# Mutations in a nanobody designed against a two-component system response regulator

Target, a bacterial two-component system response regulator: MGNETVHVIIIDDEDMVRINLADFLEDEGYVVSHVKSGEEGLELIKKQAYNVAIVDMRLPGIDGNTFILKACAVQPALKYLIHTGSADYTLPEELKMLGICPASILYKPVQDMDIIKAGVVNLLR

Starting nanobody (both chains numbered sequentially): QVQLVESGGGLVQPGRSLRLSCAASGYSGSIPLMAWYRQAPGKQRELVASIVLDEFIYYADSVKGRFTISRDNGKNTVYLQMNSLKPEDTAVYYCNVMILGYWGQGTQVTVSS

All structures and effects described here were predicted, and none was measured.

## Step 1. S50R

When S50R was introduced, the predicted complex was far weaker. Ser50, in the binder's CDR2, had touched target Ala73 and hydrogen-bonded to its backbone. The variant could not be placed reliably, suggesting that arginine was too long for a site so close to the helix.

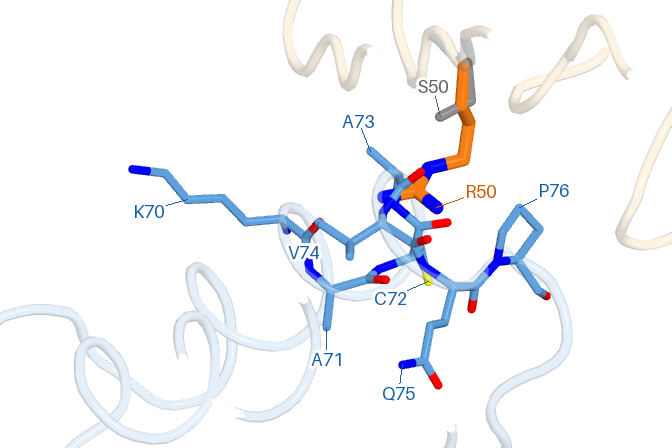
S50R overlaid on the template's pose near target Ala73, with the old side chain gray, the new one orange and target residues blue. In every panel, a dashed line is a polar contact in that particular model; the text counts only contacts that most of the models share.

## Step 2. L53M

L53M left the binder's modelled grip about as it was. In CDR2, Met53 lay against target Glu94 and Met97 just as leucine had, consistent with an exchange of similarly sized nonpolar side chains.

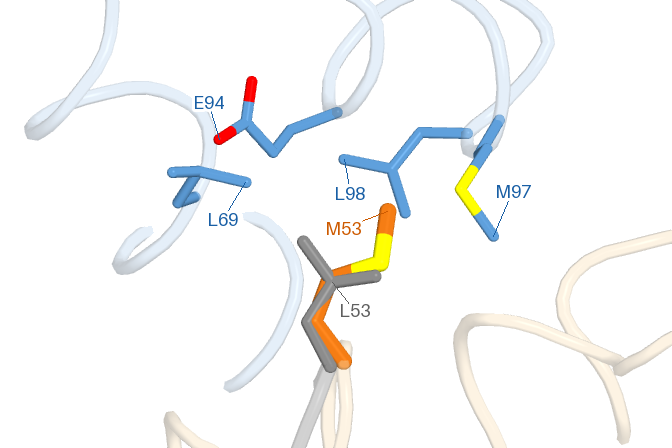
L53M beside target Glu94 and Met97.

## Step 3. S50T+F56Y

With S50T+F56Y in place, predicted binding improved, and this variant became the template. Binder Thr50 preserved the hydrogen bond to target Ala73, while Tyr56, also in CDR2, rested on target Leu69 and Lys70 as phenylalanine had. The unchanged partners neither explained the gain nor showed which mutation produced it.

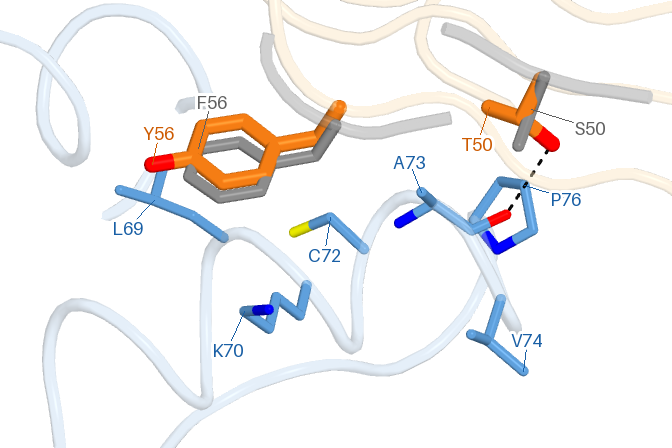
S50T+F56Y with target Leu69, Lys70 and Ala73.

## Step 4. L100R

Against the target, L100R made for an essentially unchanged binder in the prediction and was not retained. Neither side chain at this CDR3 position made lasting contact, which probably explained the tolerance of a new charge.

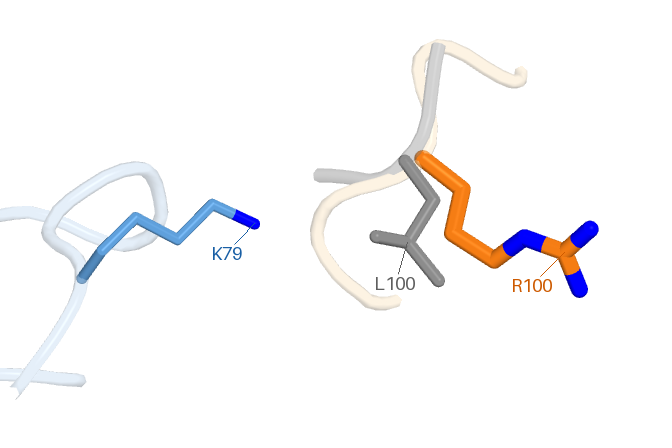
L100R and target Lys79.

## Step 5. L33N

The computed result for L33N was a large deterioration in binding. Leu33, in the binder's CDR1, had nestled against target Cys72, Pro76 and Leu98, and no dependable binding mode emerged with asparagine. A polar amide was presumably a poor match for this nonpolar patch.

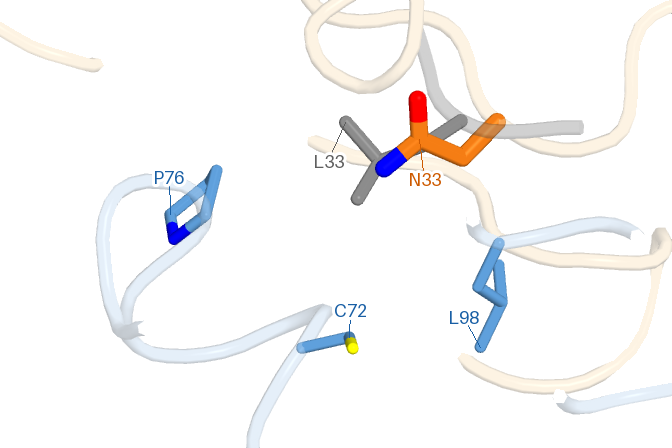
L33N with target Cys72, Pro76 and Leu98.

## Step 6. P32V+T50Y+L53R+I99F

For P32V+T50Y+L53R+I99F, the binding prediction was strongly unfavorable, and the complex was ill defined. In the template, binder Pro32 had met target Met97 and Leu98, Thr50 had bonded to Ala73, Leu53 had touched Glu94 and Met97, and Ile99 had adjoined Pro76 and Ala77. Bulk at position 50 was a plausible cause, given step 1, but was not isolated.

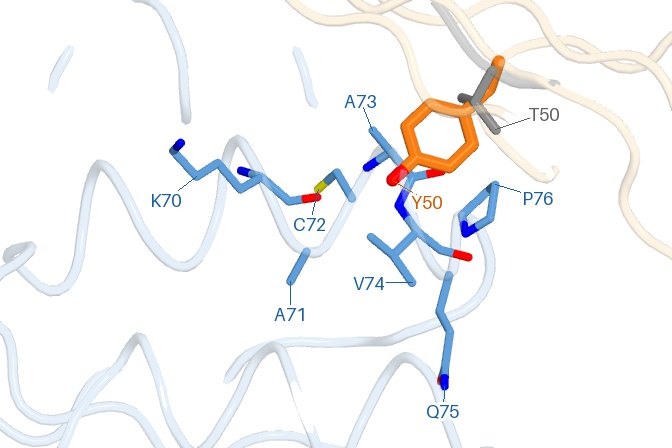
T50Y overlaid on the template's pose near target Cys72, Ala73 and Val74.

## Step 7. V52L+Y58F

When V52L+Y58F was introduced into CDR2, the modelled complex was much weaker. Binder residue 52 moved from target Ala73 and Leu98 to Leu69 and Lys70, and residue 58 kept Val74 but lost Ala73. Although some new contacts formed, binder Leu33 left target Pro76, and Leu53 left Glu94 and Met97. These conservative mutations thus appeared to shift the whole interface.

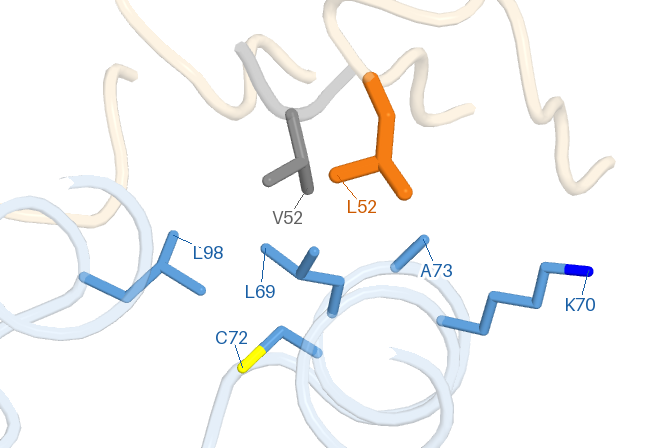
V52L among target Leu69, Lys70, Ala73 and Leu98.

## Step 8. I57P

I57P greatly loosened the predicted grip, leaving the binder's placement uncertain. Ile57 had no persistent contact with the target, so the effect was probably indirect. Proline restricts the backbone and lacks an amide hydrogen, and may have distorted the CDR2 strand carrying Tyr56 and Tyr58.

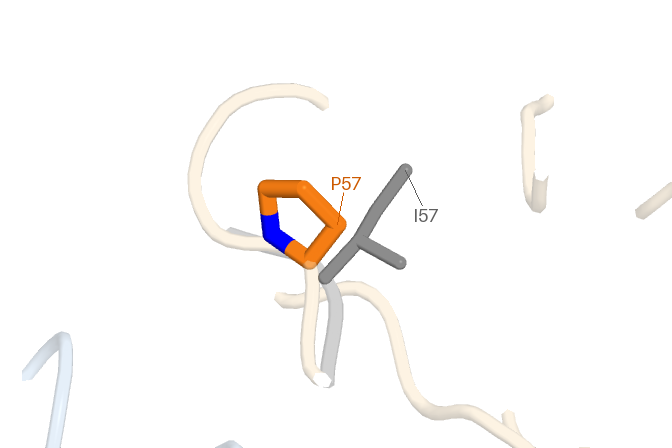
I57P, with no target residue near enough to be drawn.

## Step 9. I99R

With I99R in place, the binder was predicted to bind better and became the template. In CDR3, arginine kept isoleucine's contacts with target Pro76 and Ala77 and added hydrogen bonds to the backbone of Pro76 and Leu98. Its guanidinium group is well suited to donating to carbonyl oxygens, which apparently outweighed any repulsion from nearby target Lys79.

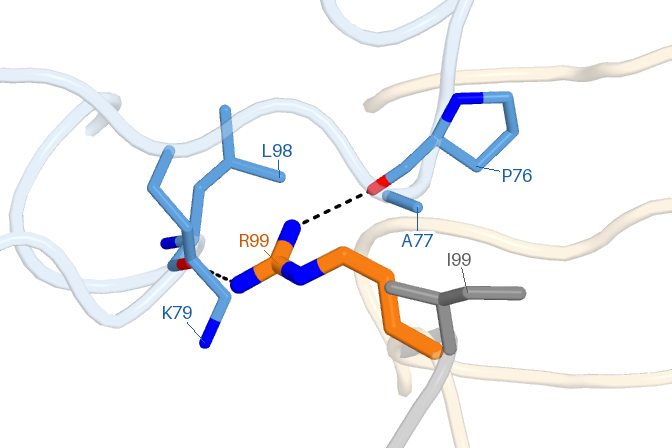
I99R with target Pro76, Ala77, Lys79 and Leu98.

## Step 10. L33D+L53Y+Y58W+R99I

L33D+L53Y+Y58W+R99I made for a far worse binder in the prediction, with no credible docked arrangement. The mutations removed the arginine bonded to the target backbone, charged the residue facing target Cys72, Pro76 and Leu98, and enlarged those facing Met97 and Val74. Steps 5 and 9 cast suspicion on L33D and R99I, without separating their contributions.

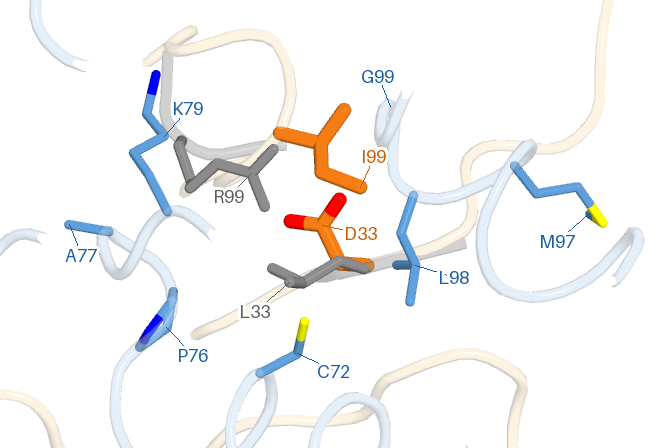
R99I and L33D overlaid on the template's pose near target Cys72, Pro76, Ala77 and Leu98.

## Step 11. E55R

With E55R, computed binding held about steady, and the template was kept. Binder Glu55, in CDR2, had no stable partner in the template, whereas arginine formed a salt bridge with target Glu94. Competition from water may have left this ion pair with little net value.

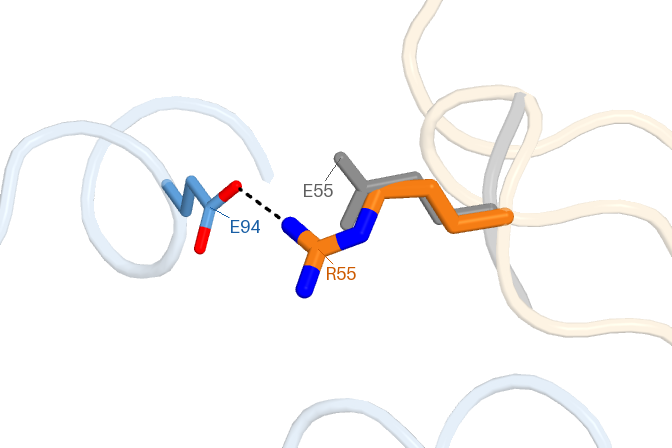
E55R and target Glu94.

## Step 12. Y27K+L33F+L53E+Y56K

For Y27K+L33F+L53E+Y56K, the predicted effect was highly unfavorable, and no reliable complex was obtained. Binder Tyr27 had only grazed target Met97, while Leu33 had covered the patch around Pro76. Binder Glu53 and Lys56 would have faced like charges at target Glu94 and Lys70, respectively, making repulsion a possible explanation.

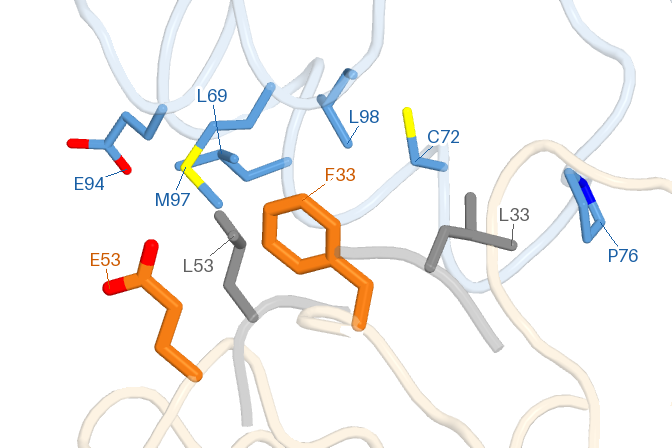
L33F and L53E with target Cys72, Pro76, Glu94 and Met97.

## Step 13. P32L+T50R

When P32L+T50R was introduced, the predicted complex was far weaker and its geometry unresolved. Binder Pro32 had contacted target Met97 and Leu98, and Thr50 had bonded to Ala73. Arginine at position 50 had been damaging alone in step 1 and may have sufficed here, leaving the effect of P32L unknown.

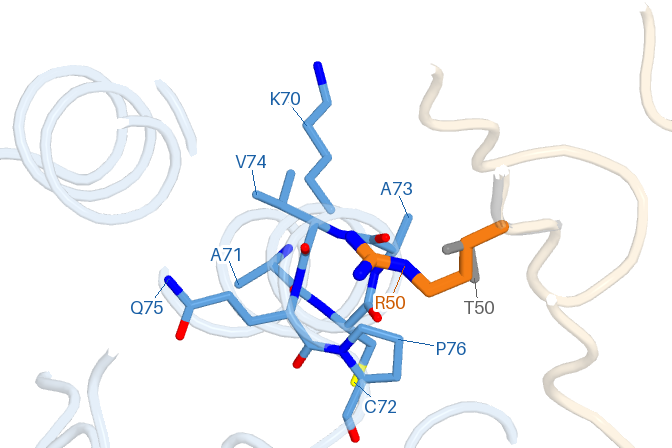
T50R overlaid on the template's pose near target Ala73 and Pro76.

## Step 14. S30T+P32A+L33F+E55R

S30T+P32A+L33F+E55R tightened the modelled grip, and all four mutations were carried into the template. In the binder's CDR1, Thr30 gained contact with target Met97, Ala32 kept Met97 but lost Leu98, and Phe33 retained only Pro76. Binder Arg55 again paired with target Glu94.

Elsewhere, binder Arg99 exchanged its packing against target Pro76 for Cys72, and Leu100 reached Ala77, while Val52 lost Cys72 and Met98 lost Leu98. Because E55R alone had been neutral, CDR1 repacking probably contributed, although no single mutation could be credited. The result also suggested that L33F alone had not caused the loss in step 12.

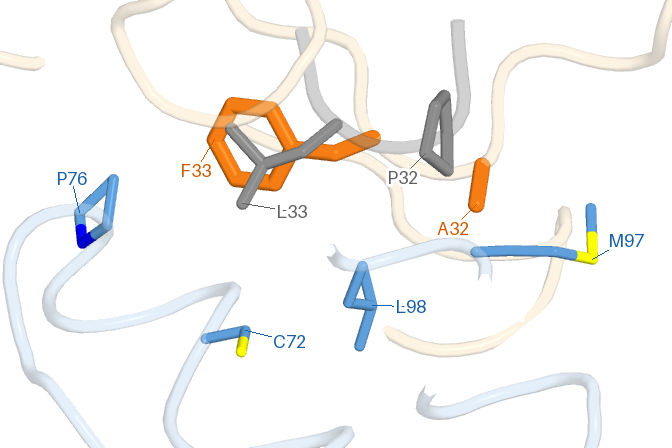
L33F and P32A with target Cys72, Pro76, Met97 and Leu98.

## Step 15. T30R+V52I

With T30R+V52I in place, the binder was expected to bind less well. Binder Arg30 only brushed target Met97, against which threonine had rested, while Ile52 kept target Ala73 and Leu98 and added Cys72. Either the diminished Met97 contact or crowding by the larger isoleucine could have been responsible.

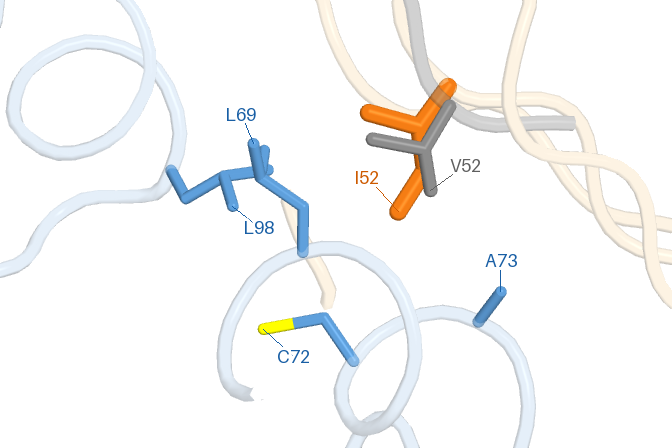
V52I with target Cys72, Ala73 and Leu98.

## Step 16. T50V

Against the target, T50V made for a much poorer binder in the prediction. Valine still touched target Ala73 but lost the backbone hydrogen bond, and binder Val52 and Leu100 parted from target Leu98 and Ala77, respectively. Since valine resembles threonine in shape but lacks its hydroxyl, small size alone appeared insufficient here.

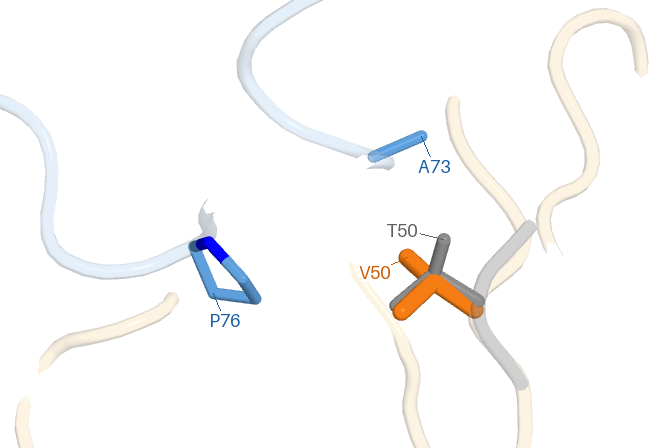
T50V beside target Ala73 and Pro76.

## Step 17. F33L+Y56E+Y58S+R99W

With F33L+Y56E+Y58S+R99W, computed binding deteriorated sharply, and the template was kept. Binder Leu33 touched target Cys72 as well as Pro76, Glu56 added a salt bridge to Lys70, and Ser58 remained against Ala73 and Val74. However, Trp99 had no lasting contact, whereas arginine had touched target Cys72 and bonded to the backbone of Pro76, Leu78 and Leu98. That loss probably mattered, though the removal of CDR2 aromatic rings may also have contributed.

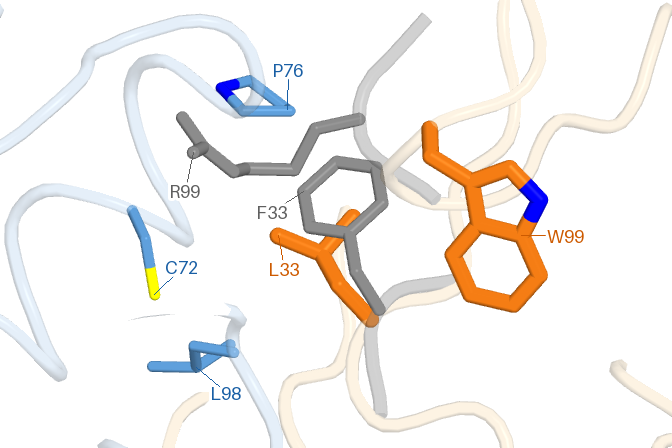
R99W and F33L near target Cys72, Pro76 and Leu98, with the template overlaid on the new pose.

## Final design and the target's preferences

The best design came from step 14 and carried S30T+P32A+L33F+S50T+E55R+F56Y+I99R. Its interface was modelled with confidence, and its predicted binding was far better than that of the starting nanobody.

Final sequence: QVQLVESGGGLVQPGRSLRLSCAASGYSGTIAFMAWYRQAPGKQRELVATIVLDRYIYYADSVKGRFTISRDNGKNTVYLQMNSLKPEDTAVYYCNVMRLGYWGQGTQVTVSS

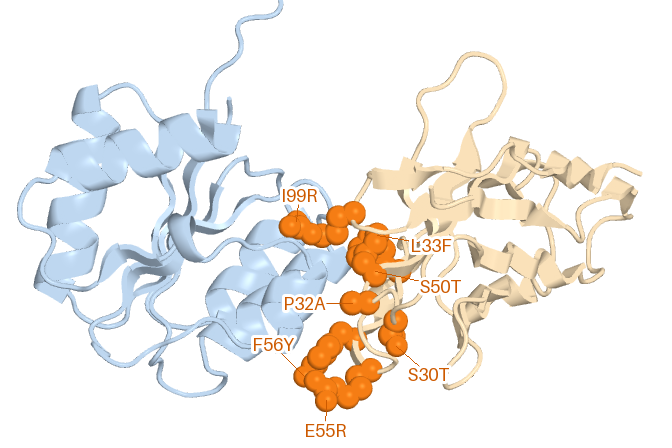
The final complex, with the target pale blue, the binder pale orange and side chains that differ from the start as orange spheres.

The predictions favored a binder that combined nonpolar packing with hydrogen bonds to the target backbone. The clearest preferences were a small hydroxyl-bearing residue at binder position 50, facing target Ala73, and arginine at 99, reaching the backbone of Pro76, Leu78 and Leu98. Position 33 suited leucine or phenylalanine against target Pro76, and position 53 suited leucine or methionine against Met97. The best design also placed small residues at 30 and 32 beside target Met97, valine at 52 against Ala73 and Leu98, and tyrosines at 56 and 58 along the helix from Leu69 to Val74, although these were changed only in combinations.

The predictions argued against bulk or loss of the hydroxyl at binder position 50, polar residues at 33, proline at 57 and, less certainly, enlargement at 52. A salt bridge to target Glu94 gave no clear predicted benefit alone, and one to Lys70 did not offset the accompanying losses.